A nanobody on a helical, arginine-rich face of a PadR-family domain

The target is the N-terminal domain of a PadR-type transcription regulator from Virgisporangium aliadipatigenens, a protein of a family that controls genes by binding DNA. The site considered here is built mostly from helices, with a short loop at one end. It poses a mixed chemical problem. Small alanines and aliphatic side chains offer shallow greasy ground, while lysines, arginines and a histidine surround it with polar and positively charged groups. A binder has to cover the greasy parts without stranding polar atoms, and has to find suitable partners for the charges. The binder is a nanobody, a single antibody domain that reads its target through three loops, CDR1, CDR2 and CDR3, here helped by part of its framework. All structures and all effects on binding described below are computed predictions, not laboratory measurements.

Target sequence: MRRTTATMKVLTLLAKAGVEDRLWGRRICQLTNLGPGSVYPILERLEREGFVRGYRETEAPSGRPRRRYYELTRDGRLELAEAHATSVRATNGARRSTSFGWAP

Starting nanobody sequence: QVQLQESGGGLVQPGGSLRLSCAASGSTLSDYINGWYRQAPGKQREPVAISFNPGIIDYAEPVKGRFTISRDNAQNKVYLQMNSLKPEDTAVYYCWLFNVRTLKSSWGQGTQVTVSS

Backbone model:
Amino acid sequence: MRRTTATMKVLTLLAKAGVEDRLWGRRICQLTNLGPGSVYPILERLEREGFVRGYRETEAPSGRPRRRYYELTRDGRLELAEAHATSVRATNGARRSTSFGWAP
Amino acid sequence: QVQLQESGGGLVQPGGSLRLSCAASGSTLSDYINGWYRQAPGKQREPVAISFNPGIIDYAEPVKGRFTISRDNAQNKVYLQMNSLKPEDTAVYYCWLFNVRTLKSSWGQGTQVTVSS
Repeated sequence: MRRTTATMKVLTLLAKAGVEDRLWGRRICQLTNLGPGSVYPILERLEREGFVRGYRETEAPSGRPRRRYYELTRDGRLELAEAHATSVRATNGARRSTSFGWAP
Repeated sequence: QVQLQESGGGLVQPGGSLRLSCAASGSTLSDYINGWYRQAPGKQREPVAISFNPGIIDYAEPVKGRFTISRDNAQNKVYLQMNSLKPEDTAVYYCWLFNVRTLKSSWGQGTQVTVSS
């Protein structure tokens, strides 16, 4: 996974989200101070790589579209944790989702 | 800038217990993801336990059921309770805080845990 500042902001925000703080694309833009041109490609890539899961709101209040919520997967949490380890091996990108002590 | 000081490491027999403590100064814990990492000789530093928010805690598979991360916000401390210790748990243990607003990590200096018969 590429670890740009924008990507790390999105990952870290999702890592802090609890059950009461479900996050959707525009909310992520607001909280990270990043535009949709940055946030949505990041979310799409992270979802494709298995680090983020998206799901649709089943019932939306009238007057707005249904939201797509996002949350970290276990692999996403592991990737964030490895990004902060000192002396991490240079091969940690695509093949590191289950390294050192994390089980599939 | 946050400063971290670990304590509670030492030598213990297999099956024993230790409680690691990490005192944080310079900021409150409420804005941080917190955790413990370890580094065994000749190995890379690896995550052991990470608290991402209240109710989301991930443990490394080898320590699940044996280690428990917790924190005391009033005392600004993070803890790692280590039970049923094994020789493969021998490592330097590091306290870690990550500020979600600044995207900066703070690390302690490490505390040695040695498990030997």

Residues are numbered sequentially along each chain as shown, so the nanobody numbers do not follow a standard antibody scheme.

In the starting model, CDR2 lies over the target's Ala15, Lys16 and Ala17 and reaches Arg77. The nanobody's Phe52 packs on Ala15 and Arg77, Ile56 packs on Arg77, and Asp58 forms a salt bridge with the same arginine. Asn53 hydrogen-bonds to the target's backbone at Lys16 and Ala17. From CDR1, Ile33 packs on Lys16. In CDR3, Phe98, Val100 and Leu103 gather around the target's Thr12, and Ser105 hydrogen-bonds to His84. The framework residue Tyr37 packs on Ala81 and Ala85 and hydrogen-bonds to the backbone of Ala81. This is the first parent sequence.

The first design carries N53E, a replacement in CDR2 that exchanges a neutral amide for a longer, negatively charged carboxylate. Its predicted affinity is lower than the parent's, so Asn53 stays. In the parent, Asn53 packs on the target's Lys16 and makes hydrogen bonds to the backbone of Lys16 and Ala17. The model does not place Glu53 reliably enough to say what it touches. A likely reason for the loss is that the longer, charged group cannot take over the compact amide's role beside the backbone.

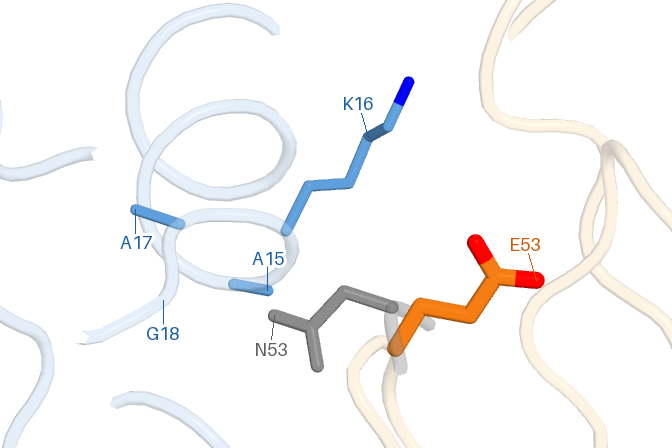
N53E in close-up, with the old side chain in gray, the new one in orange and the target's Ala15, Lys16, Ala17 and Gly18 in blue. Each close-up shows one of several predicted models, with close polar atoms joined by dashes; the text counts only contacts that most of the models share.

Next comes V100N in CDR3, which swaps a branched hydrocarbon for a polar amide of similar size. Predicted affinity is again lower, and the parent sequence is unchanged. Val100 packs on the target's Thr12 and Lys16, where it can cover the methyl group of the threonine and the carbon chain of the lysine. The position of Asn100 is uncertain in the model. The result probably reflects the cost of putting a polar group where a greasy one had been making contact.

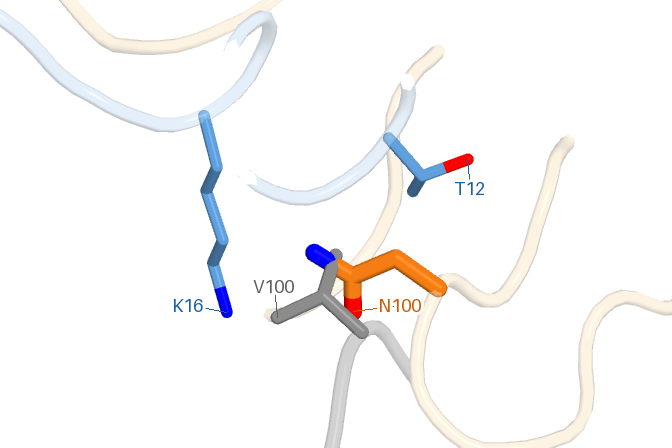
V100N in close-up, with the target's Thr12 and Lys16.

The design with I56K places a long, positively charged side chain in CDR2, at a position facing the target's Arg77. It has lower predicted affinity than the parent, and Ile56 is kept. Ile56 packs on Arg77, an uncharged side chain lying against the arginine. No dependable placement emerges for Lys56. Losing that hydrophobic contact, with a second positive charge brought near the arginine, would plausibly account for the drop.

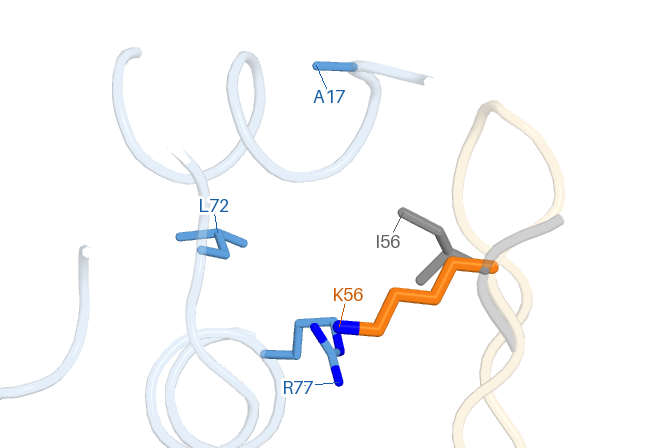
I56K in close-up, with the variant laid onto the earlier design's pose and the target's Ala17, Leu72 and Arg77 drawn.

D58E, also in CDR2, keeps the negative charge but lengthens the side chain by one carbon. This replacement gives higher predicted affinity and is carried forward, so the parent sequence now has Glu58. Asp58 packs on the target's Arg77 and Trp102 and forms a salt bridge with Arg77 alone. Glu58 forms salt bridges with both Arg74 and Arg77, and packs on Arg74, Leu78 and Trp102. The extra reach, which lets one carboxylate serve two arginines, is the likely source of the gain. Other contacts shift too: the framework's Tyr37 now also packs on His84, while Ile50 loses its packing on Ala81 and Asn53 its packing on Lys16.

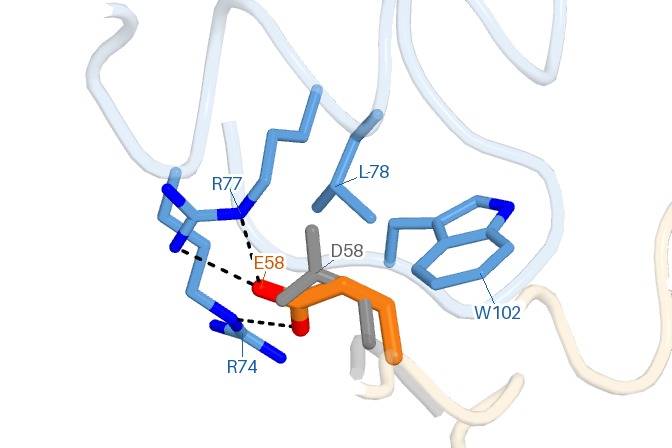
D58E in close-up, with the target's Arg74, Arg77, Leu78 and Trp102.

With Glu58 in place, the next design tests F52Y, which adds a single hydroxyl to the aromatic ring in CDR2. Predicted affinity is much lower, and Phe52 remains. Phe52 packs on the target's Ala15 and Arg77, using a ring with no polar group. The model gives no trustworthy position for Tyr52, so any new contacts are unknown. One reasonable inference is that the added hydroxyl is poorly accommodated where the plain ring had packed.

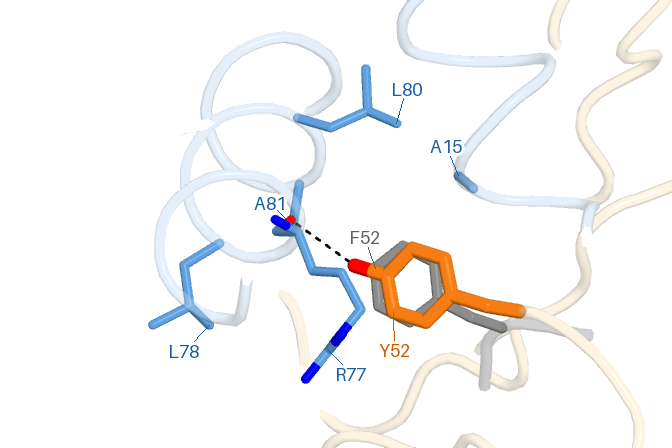
F52Y in close-up, with the target's Ala15, Arg77, Leu78, Leu80 and Ala81.

S30I turns to CDR1, replacing a small polar residue with a larger hydrophobic one. Predicted affinity is essentially unchanged, and the parent sequence keeps Ser30. That serine has only a marginal contact with the target's Lys16, and Ile30 has no lasting contact with the target at all. A hydrophobic side chain that finds nothing to cover would be expected to add little. Elsewhere, the nanobody's Lys64 gains a hydrogen bond to the backbone of the target's Pro104, while Phe52 no longer packs on Ala15.

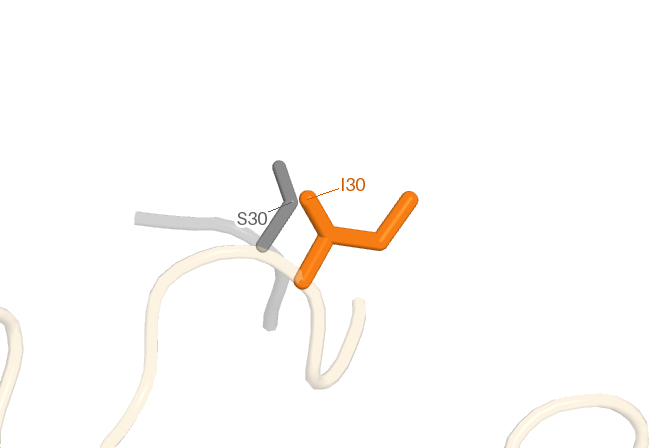
S30I in close-up, with no target residue near enough to be drawn.

I56E puts a negative charge at the CDR2 position that faces Arg77. Although opposite charges attract, the predicted affinity is much lower, and Ile56 is retained. The old side chain packs on Arg77, whereas the placement of Glu56 is unclear. Since lysine and glutamate are both unfavorable here, repulsion from the arginine cannot be the whole story. What the two replacements share is the loss of an uncharged, hydrophobic side chain, which is the simpler explanation.

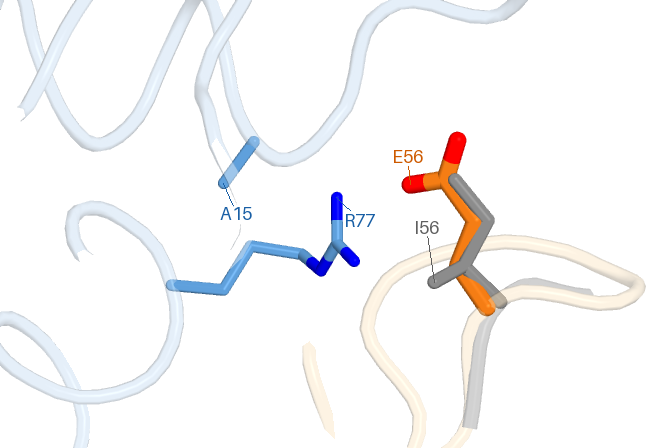
I56E in close-up, with the target's Ala15 and Arg77.

In CDR3, S105Y exchanges a small hydroxyl-bearing side chain for a large aromatic one that also ends in a hydroxyl. The design has lower predicted affinity, so Ser105 stays in the parent sequence. Ser105 hydrogen-bonds to the target's His84. Tyr105 is not positioned with any certainty, and whether it keeps a similar bond cannot be told. Because both residues carry a hydroxyl, the difference in size is the more likely cause.

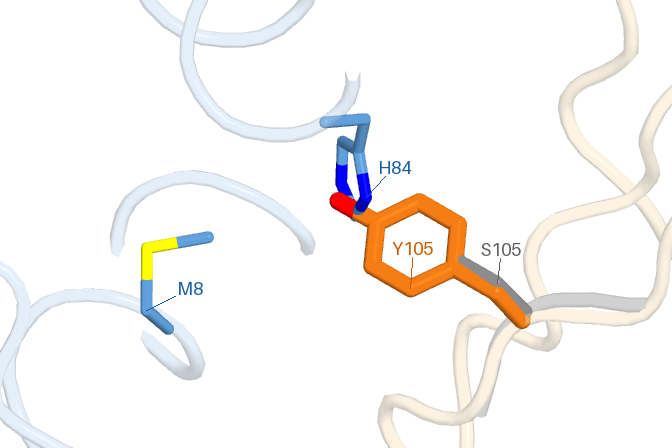
S105Y in close-up, with the variant laid onto the earlier design's pose and the target's Met8 and His84 drawn.

G55D gives a side chain, and a negative charge, to a bare glycine at the tip of CDR2. Predicted affinity is higher, and the replacement joins Glu58 in the parent sequence. Gly55 has no lasting contact with the target. Asp55 comes just close enough to graze Gly18 and Val19 in the target's loop. Such slight contacts suggest that the new polar side chain finds a use beside this loop, but they do not fully explain the improvement.

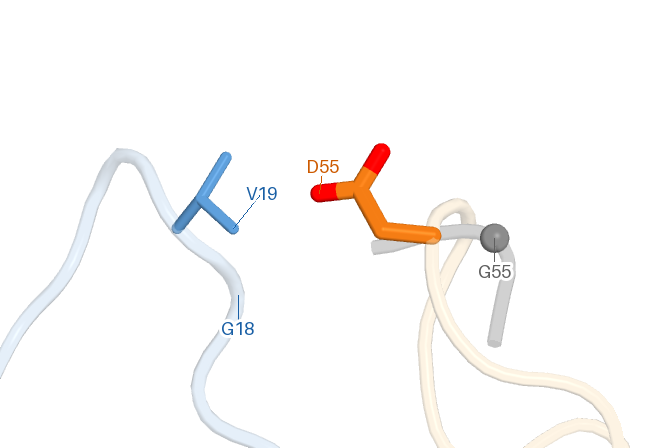
G55D in close-up, with the target's Gly18 and Val19.

The parent now has both Asp55 and Glu58, and F52Y is tried in this new setting. Predicted affinity is once more much lower, and Phe52 is kept. As before, the phenylalanine packs on the target's Ala15 and Arg77, and the tyrosine has no settled position. The changed neighbor at position 55 does not rescue the hydroxyl, which fits the idea that the ring itself is wanted without a polar addition.

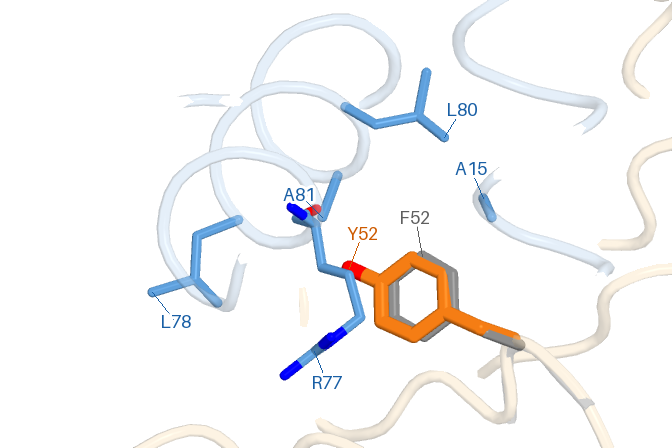
F52Y in close-up, with the variant laid onto the earlier design's pose and the target's Ala15, Arg77, Leu78, Leu80 and Ala81 drawn.

F52Q goes further at the same position, removing the aromatic ring and offering a flexible amide instead. This design also has much lower predicted affinity, and the parent sequence does not change. The packing of Phe52 on Ala15 and Arg77 has no identifiable successor, since Gln52 is not placed with confidence. Tyrosine keeps the ring and glutamine does not, yet both introduce a polar group, and that shared feature may be what this position disfavors.

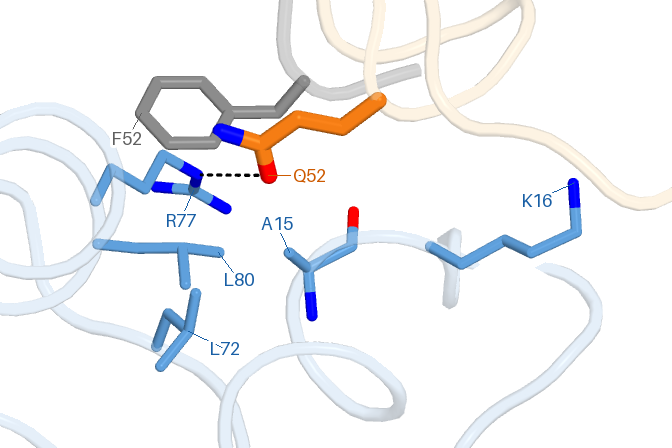
F52Q in close-up, with the target's Ala15, Lys16, Leu72, Arg77 and Leu80.

F98L replaces a flat aromatic ring in CDR3 with a smaller, branched aliphatic side chain. Predicted affinity is much higher, and Leu98 enters the parent sequence alongside Asp55 and Glu58. Phe98 packs on the target's Thr12, His84 and Trp102, while Leu98 packs on Thr12 and His84 only. The contact list therefore gets shorter as the prediction improves, and it does not explain the gain. A smaller hydrophobic group may simply fit better between its neighbors, but that remains a guess.

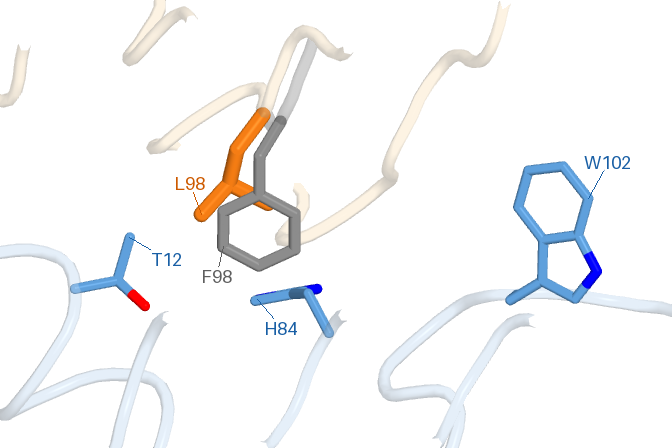
F98L in close-up, with the target's Thr12, His84 and Trp102.

E58D returns position 58 to the shorter acid, now in the presence of Asp55 and Leu98. Predicted affinity is about level with the parent's, and Glu58 is kept. Glu58 packs on and forms salt bridges with both Arg74 and Arg77, while Asp58 does so with Arg77 alone. Asn53 gains packing on Ala17, which might offset part of the loss. The advantage of the longer acid, plain in the earlier parent, is thus not evident in this one.

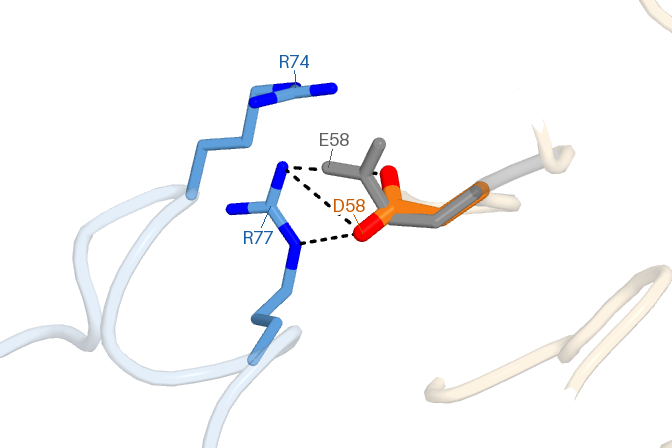
E58D in close-up, with the target's Arg74 and Arg77.

L103G strips a CDR3 position of its whole side chain. Surprisingly for so drastic a replacement, predicted affinity is about the same, and the parent sequence keeps Leu103. Leu103 packs on the target's Met8, Lys9 and Thr12, whereas Gly103 has only fleeting contact with Thr12 and His84. The nanobody also shifts on the target: Leu98 gains packing on Leu80, and the nanobody's Arg71 comes near Lys16, a pairing of like charges. The new packing may compensate for some of what is lost, though the contacts do not settle the matter.

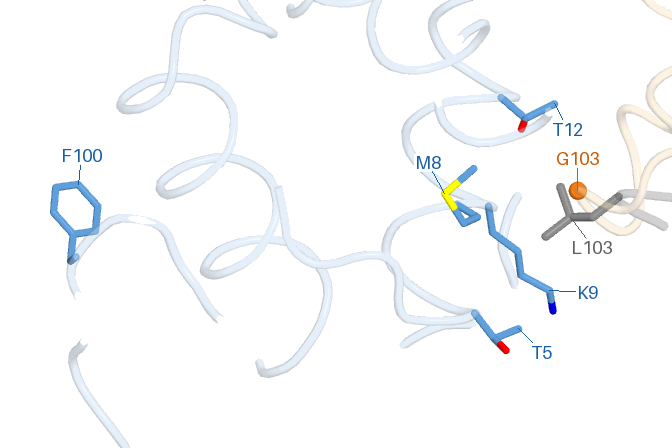
L103G in close-up, with the target's Thr5, Met8, Lys9, Thr12 and Phe100.

P54D replaces a rigid, uncharged residue in CDR2 with an acid, next to the Asp55 already present. Predicted affinity barely differs, and Pro54 stays. Neither side chain has a lasting contact with the target, so a replacement here has little at the interface to gain or lose.

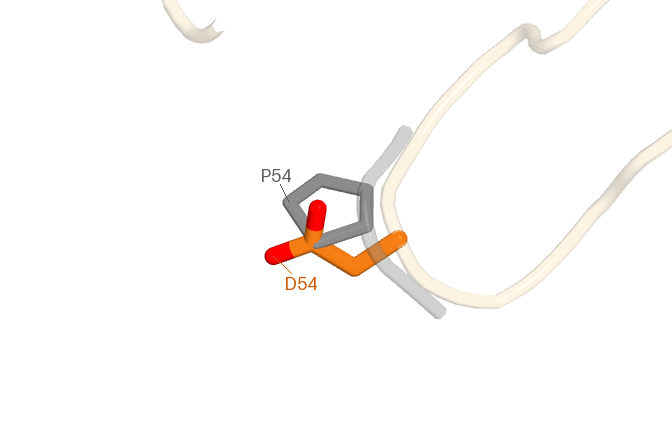
P54D in close-up, with no target residue near enough to be drawn.

I33Q introduces a polar amide into CDR1 where a hydrophobic side chain had been. Predicted affinity is much lower, and Ile33 is retained. Ile33 packs on the target's Ala15 and Lys16. Gln33 does find a hydrogen bond to the backbone of Ala15, but the nanobody shifts, Ile50 loses its packing on Ala81, and Asn53 loses its hydrogen bonds to the backbone of Ala15 and Ala17. One new polar contact apparently does not repay the lost hydrophobic cover and the disturbance around it.

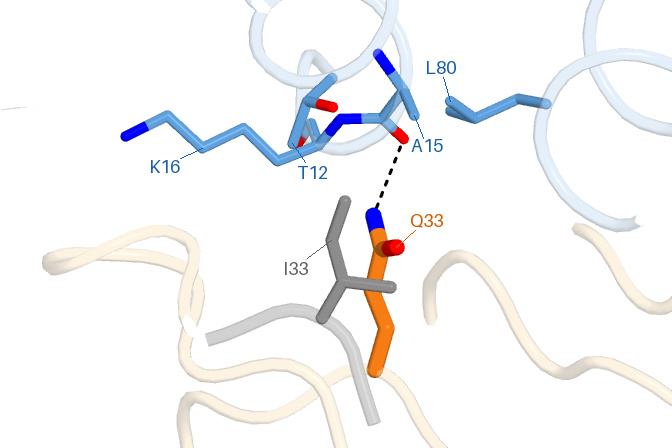
I33Q in close-up, with the target's Thr12, Ala15, Lys16 and Leu80.

Y59F, at the end of CDR2, removes a hydroxyl while keeping the aromatic ring. There is no clear change in predicted affinity, and Tyr59 remains. The tyrosine lies at the margin of the interface, lightly touching the target's Arg74, and the phenylalanine lightly touches Trp102 instead. With so little contact on either side, the hydroxyl appears to matter little.

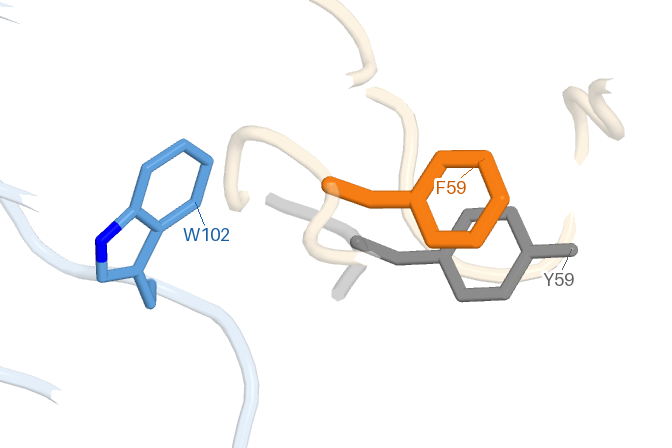
Y59F in close-up, with the target's Trp102.

The best design overall is the parent sequence that stands after this last comparison, which differs from the starting nanobody by D58E, G55D and F98L. Its predicted affinity is much higher than that of the start, and its interface is modelled with confidence. Glu58 bridges Arg74 and Arg77, Asp55 now hydrogen-bonds to the backbone of Val19, and Leu98 packs on Thr12 and His84.

Sequence of the best design: QVQLQESGGGLVQPGGSLRLSCAASGSTLSDYINGWYRQAPGKQREPVAISFNPDIIEYAEPVKGRFTISRDNAQNKVYLQMNSLKPEDTAVYYCWLLNVRTLKSSWGQGTQVTVSS

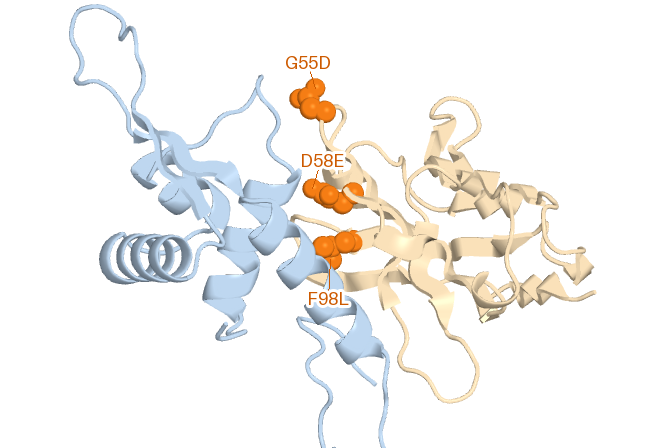
The whole complex, with the target in pale blue, the nanobody in pale orange and the side chains that differ from the start shown as orange spheres.

What this target wants from a binder, as far as the predictions show, is a hydrophobic core with well-chosen polar contacts around it. Positions 33, 52, 56 and 100 favor the uncharged, hydrophobic side chains they already have: isoleucine over Ala15 and Lys16, phenylalanine on Ala15 and Arg77, isoleucine on Arg77, and valine on Thr12 and Lys16. Every polar or charged replacement tried at these four lowers predicted affinity, even one that could attract Arg77 and one that gains a hydrogen bond. Position 98 also favors a hydrophobic residue, with leucine much preferred to phenylalanine for reasons the contacts leave open.

The polar positions are more particular. Asn53 suits the backbone around Ala15 to Ala17 better than glutamate does, and a small serine at 105 suits His84 better than a bulky tyrosine. An acid at 58 answers the arginines; glutamate reaches both, but its advantage over aspartate depends on the rest of the sequence. Aspartate at 55 is favored over glycine beside the loop at Gly18 and Val19. Positions 30, 54 and 59 tolerate the single replacements tried, as does 103, where even the loss of leucine's side chain costs little in the prediction. The predictions therefore favor protecting the hydrophobic contacts first, matching the arginines with an acid at 58 rather than at 56, and avoiding extra bulk at 105 or polar groups where the surface is greasy.